The nanobody covers two neighboring surfaces of ribosome-binding factor A from Gammaproteobacteria: a patch of strands and a long helix near the end of the chain. CDR1 and CDR2 reach both, while CDR3 and part of the framework lie along the helix. CDR3 also meets a second helix.

Target: MPKEYARSERVAQMIIRHLAVILRNDVKDPRVSSLTVTDVEVTKDLRQAKVFVTTLSDDQVDIADTMEAVDKANGFLRRALAAVIDMRHCPSLIFSYDNSISEGARMSALIDKALNKRD

Starting nanobody: QVQLVESGGGLVQAGGSLRLSCAASGRTFSIDYMAWFRQAPGKEREFVAAVGWRGNTFYADSVKGRFTISRDNAKNTVFLQMNSLKPEDTAVYYCAAFLVNYYRGGLELIVYWGQGTQVTVSS

Backbone model:
């Protein structure tokens, strides 16, 4: 029997394909246009999409600066996506960095912030 | 807004095991990491373990090899399996949810804390 696919999985695959093209062709900021979409997870109600991104080289990337640039581009990216996907309402996008190499240092910083430790 | 409810604490003999659970509700899709911290009487709260949305894990050196953190995104629940417990593991254990914001070239963290669950390890 064929596998049953959730509607959110079909939407996620559609977002991956279209966002990859939008990032490559429609974005001028090199911090954003150089990102690779590694995965997308969409809520069951199809209103939100978590978009995982990474770069080819983590050792020369300011992750915070890159992700701030992506957040500033969010409205543009969603509008570009909405123009090409066949849906009445395009999901809102939440970008998350997907990279294990620098994540240890990032986690240490987050732990310090959670404990209100200031340097 | 995120709410966290911990369970699974209790009294256990040294060498024993416990499994802590933390159920999240609210804006759970925005949670980047779920974590466990602990605080023993008279000591500062300290990190125990964290797990990302994709299942990547982090552990304090003092618990590596004995504790395992895991996450069920469908149920919005994080677990801490604690094996080979020692009296020095006695503490109130707190669940935390990390929401990471990127703002003005930096990282901002929004943290939601649970109420805590007592773990007591007798010798």

All structures and binding outcomes here are computed by a model, and none is measured. Numbering is sequential along each chain. Mutated residues always belong to the nanobody, and the partners they touch belong to the target. Each candidate is made from the running best and compared with it.

What happens with F98I and L109F? Both CDR3 residues rest on Leu110 and Ala114 in the long helix, and Leu109 also touches Lys113. Computed binding goes down, so the starting design stays. The model cannot place this candidate reliably, leaving no contacts to explain the result.

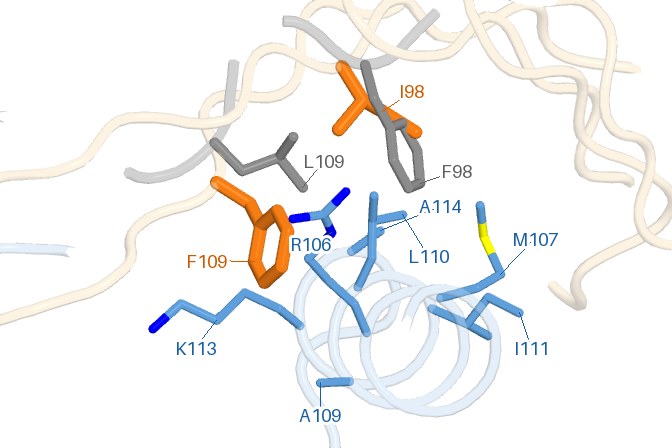
L109F and F98I near target Leu110, Lys113 and Ala114, with old side chains gray, new ones orange and target residues blue. Dashes in these pictures mark polar contacts in a single prediction; the discussion ignores those that don't recur across predictions.

How do F29L and G105P fare? Phe29 in CDR1 lies across Glu41, Thr43, Gln48, Ala49 and Lys50, while the backbone of Gly105 in CDR3 hydrogen-bonds to Glu68. Predicted affinity is about unchanged, and neither mutation is kept. Leu29 touches Gln48 and Ile94 and retains a backbone bond to Lys50. Pro105, lacking a backbone NH, loses Glu68, though new CDR3 contacts with the target's Met67, Asp71 and Arg106 may compensate.

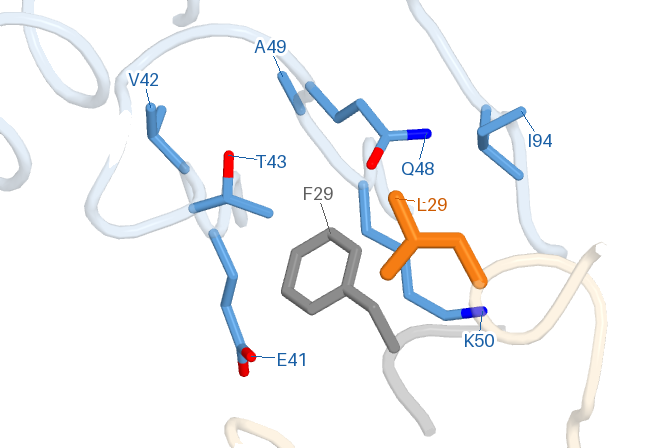
F29L beside target Gln48, Lys50 and Ile94.

What about N56R with N101Y? Asn56 in CDR2 hydrogen-bonds to Glu103, and Asn101 in CDR3 has no lasting partner. Predicted affinity increases, making this the running best. Arg56 forms a salt bridge with Glu103 and a hydrogen bond to the backbone of Ser100. Tyr101 still has no stable contact, so arginine's reach and charge are the likelier explanation, although the two are not tested apart.

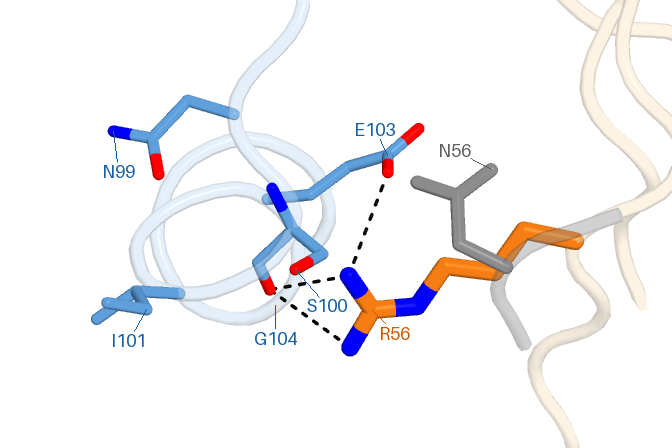
N56R with target Ser100 and Glu103.

What follows from F98L and L107E in CDR3? Phe98 contacts Leu110 and Ala114. Leu107 leans on Arg106 and Leu110, with a backbone bond to Lys113. The calculation favors the pair, and both are carried forward. Glu107 keeps Leu110 and the backbone bond while adding a salt bridge to Arg106. That charge pairing plausibly outweighs Leu98 slipping out of contact.

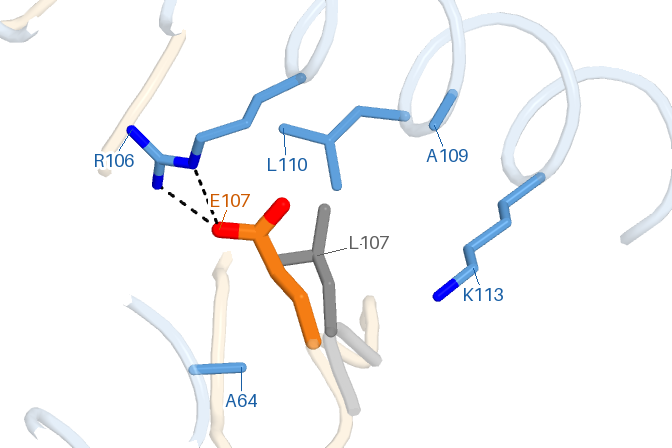
L107E among target Arg106, Leu110 and Lys113.

Where do R56N and R104P lead? Arg56 holds Ser100 and Glu103, and Arg104 in CDR3 bonds to Glu68 through its backbone. Computed binding goes down sharply, and both are discarded. Asn56 only grazes its partners. Pro104 rests against Glu68 without the hydrogen bond, and the nanobody's Gly105 loses its bond there too. Polar links at two sites probably suffer together.

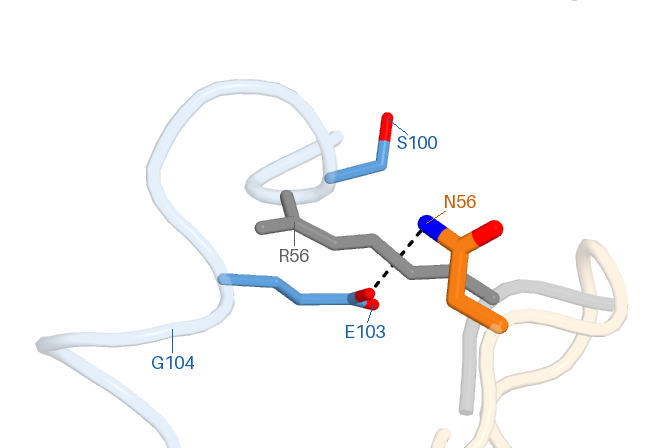
R56N near target Ser100 and Glu103.

How does the model treat F58V and V111I? Phe58 in CDR2 covers Glu103 and Met107, and Val111 in CDR3 touches Ala114. This candidate is inferior by the score and is set aside. Val58 meets Met107 and Ile111 but leaves Glu103, while the nanobody's Ile111 adds Lys117. The Arg56 salt bridge to Glu103 disappears, as do framework contacts with Ala114 and Leu115, which may cost more than the new packing provides.

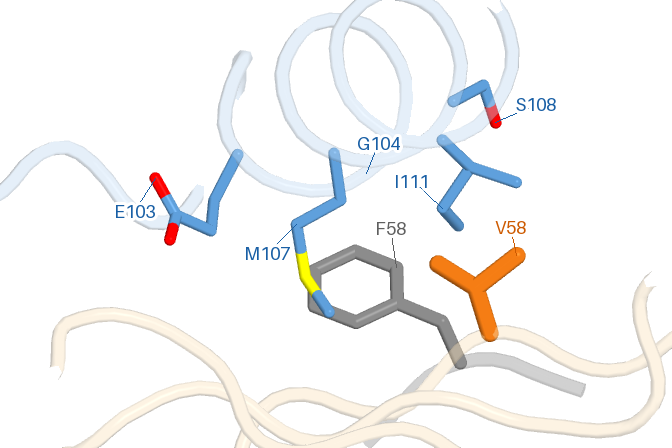
F58V with target Glu103, Met107 and Ile111.

What comes of Y102F and V111G? Tyr102 in CDR3 sits on Ala64, Met67 and Glu68 in the second helix, and Val111 sits on Ala114. The candidate is predicted to bind worse, so the running best stands. Phe102, without the hydroxyl, shifts toward Ile63, Tyr97 and Asn99, and Gly111 has no side chain to offer. The nanobody's Phe29 and Trp53 lose hydrogen bonds to the strands, suggesting a wider shift in the fit.

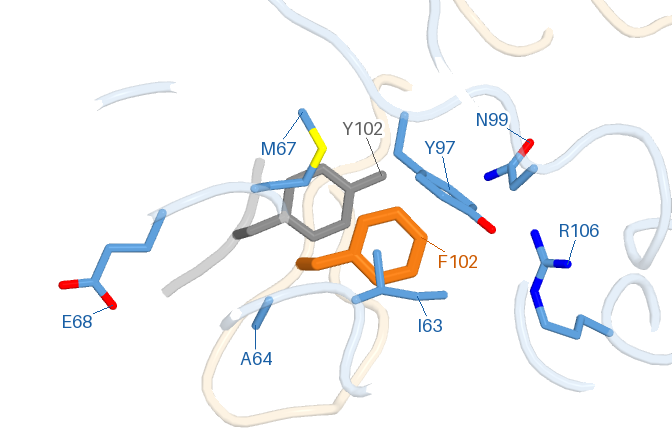
Y102F amid target Ile63, Ala64, Met67, Glu68, Tyr97 and Asn99.

And Y33S with G105S? Tyr33 in CDR1 hydrogen-bonds to Glu103 and lies against Met107 and Leu110, while Gly105 has its backbone bond to Glu68. Predicted affinity decreases greatly, and neither is retained. Ser33 merely brushes Met107, and Ser105 loses Glu68. An earlier candidate lost that Glu68 bond with little net effect, so the missing tyrosine is the stronger suspect: serine is too short to span the same surface.

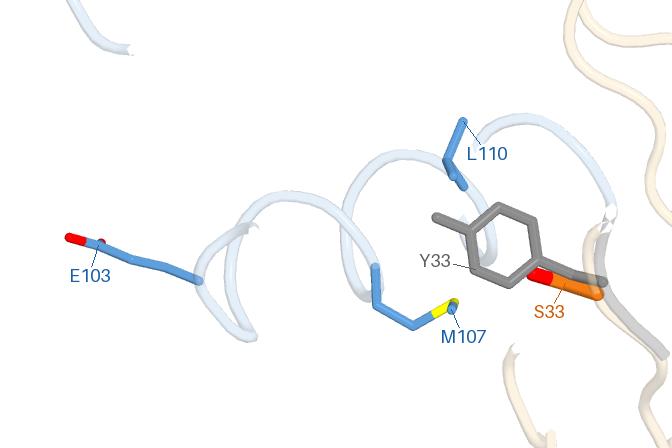
Y33S facing target Glu103, Met107 and Leu110.

What is the effect of R56L and L109Q? Arg56 engages Ser100 and Glu103. Leu109 nestles against Leu110, Lys113 and Ala114, with a backbone bond to Lys117. The calculation strongly disfavors the pair, which is dropped. No trustworthy binding arrangement emerges, so any reason rests on chemistry alone: leucine cannot form a salt bridge, and glutamine puts a polar group on a largely nonpolar patch.

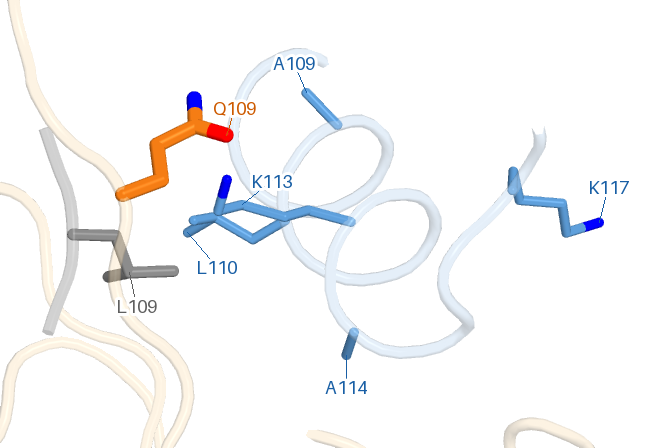
L109Q near target Leu110, Lys113, Ala114 and Lys117.

How do F58K and G105R compare? Phe58 rests on Glu103 and Met107, and Gly105 bonds to Glu68. Computed binding goes down, leaving the running best in place. Lys58 keeps Met107 and hydrogen-bonds to Ser108, but the Arg56 salt bridge is lost, as it was with Val58. Arg105 keeps the backbone bond and pairs with Asp65, yet approaches the target's Arg31. That repulsion and the lost bridge may outweigh the gains.

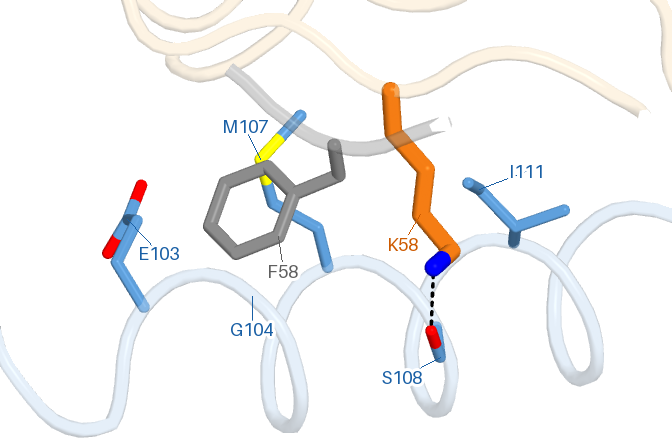
F58K beside target Glu103, Met107 and Ser108.

What do F29D and D32Y do in CDR1? Phe29 covers Thr43, Gln48, Ala49 and Lys50, whereas Asp32 only skims Lys50 and Ser96. The candidate is predicted to bind much worse and is not kept. Its position on the target is uncertain. A small charged group may be a poor substitute for the phenyl ring, though crowding by Tyr32 could also contribute.

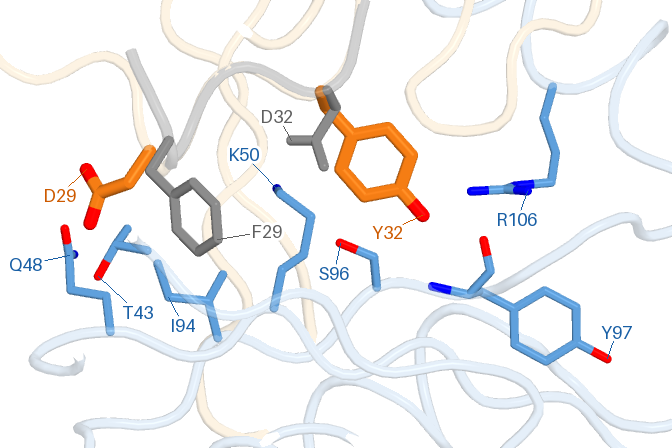
F29D and D32Y laid onto the earlier design's pose, near target Thr43, Gln48, Lys50 and Ser96.

What about Y103N and G106T in CDR3? Tyr103 makes only glancing contact with Glu68, as does Gly106 with Ala64. This candidate is superior by the score and becomes the running best. Asn103 and Thr106 touch the same partners just as lightly, so the contacts do not explain the gain. An effect on loop shape is possible.

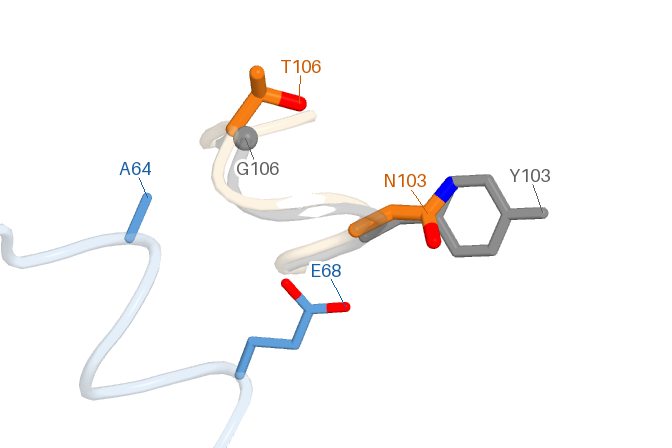
Y103N and G106T near target Ala64 and Glu68.

How does F29S with Y102M turn out? Phe29 spreads over the strand patch around Gln48 and Lys50, and Tyr102 over Ala64, Met67 and Glu68. Predicted affinity decreases steeply, and the pair is rejected. The model finds no dependable placement. Removing a ring from each of two separate patches is a plausible cause, but their shares cannot be separated.

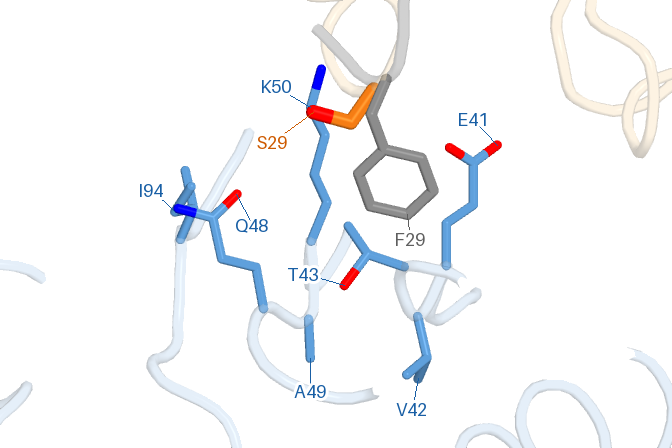
F29S with target Glu41, Thr43, Gln48 and Lys50.

What results from F29L and F58W? Phe29 occupies the same strand patch, and Phe58 covers Glu103 and Met107. The calculation disfavors this candidate, so nothing is carried forward. Leu29 gives up Glu41 and Ala49 and gains Ile94, while Trp58 keeps both partners. Farther away, the nanobody's Glu107 loses Leu110 and its Glu108 loses a salt bridge to Lys113. Since Leu29 appeared earlier with little net change, the bulkier tryptophan may be unsettling the fit.

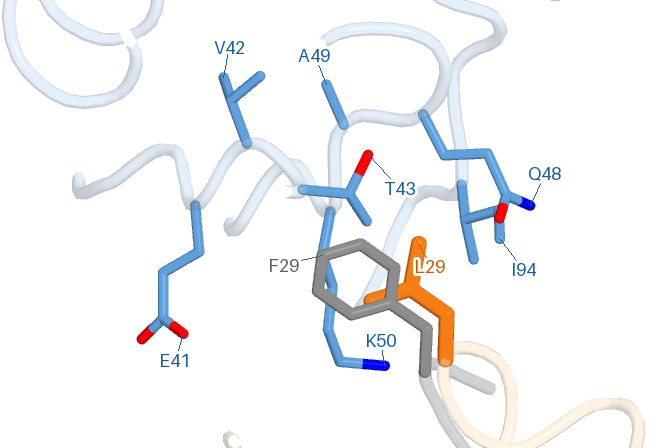
F29L among target Thr43, Gln48, Lys50 and Ile94.

How do R56I and R104Y perform? Arg56 links to Ser100 and Glu103, and the backbone of Arg104 links to Glu68. Computed binding goes down, and the running best is unchanged. Tyr104 preserves the backbone bond, but Ile56 scarcely reaches Ser100 and leaves Glu103. Losing the arginine is the likelier cause, though the bridge from the nanobody's Glu108 to Lys113 also disappears.

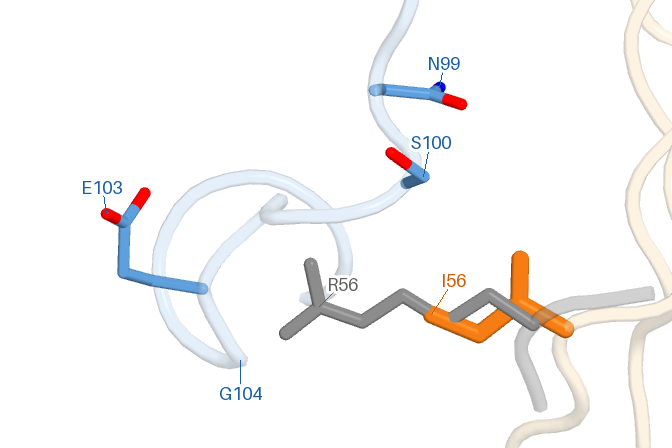
R56I near target Ser100 and Glu103.

The best design overall carries N56R, F98L, N101Y, Y103N, G106T and L107E. It is predicted to bind far better than the start, with a confidently modelled interface.

Final nanobody: QVQLVESGGGLVQAGGSLRLSCAASGRTFSIDYMAWFRQAPGKEREFVAAVGWRGRTFYADSVKGRFTISRDNAKNTVFLQMNSLKPEDTAVYYCAALLVYYNRGTEELIVYWGQGTQVTVSS

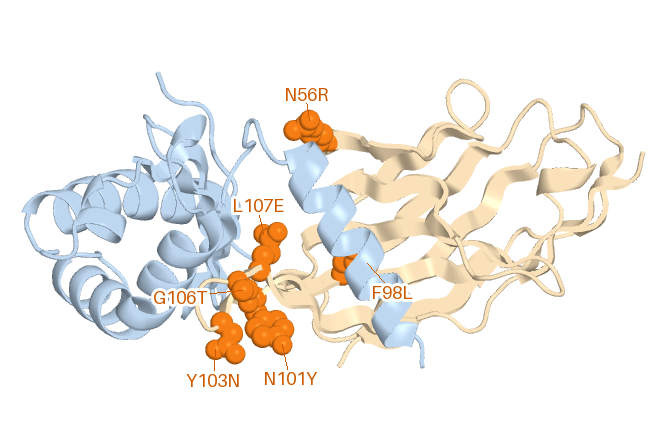
The final complex, with the target pale blue, the nanobody pale orange and side chains that differ from the start as orange spheres.

For this target, the predictions favor a nonpolar core flanked by matched charges, though the paired mutations make every single-position preference an inference. On the long helix, the nanobody's Tyr33, Phe58, Leu109 and Val111 cover the target's Met107, Leu110 and Ala114, and framework residues extend the cover to Ile111 and Leu115. Around them, the nanobody's Arg56 pairs with Glu103, its Glu107 with Arg106 and its Glu108 with Lys113.

On the strands, the predictions favor a large nonpolar residue at nanobody position 29, preferably phenylalanine. The nanobody's Trp53 and Arg54, never varied, meet Glu41, Phe52 and Asp39. At the second helix, they favor Tyr102 in CDR3 and a loop backbone free to hydrogen-bond to the target's Glu68.

The calculations argue against small polar residues at nanobody positions 29 and 33, uncharged replacements for Arg56, proline at 104, and substitutes for Phe58, Tyr102 or Leu109. New contacts offer little predicted benefit when they displace established ones.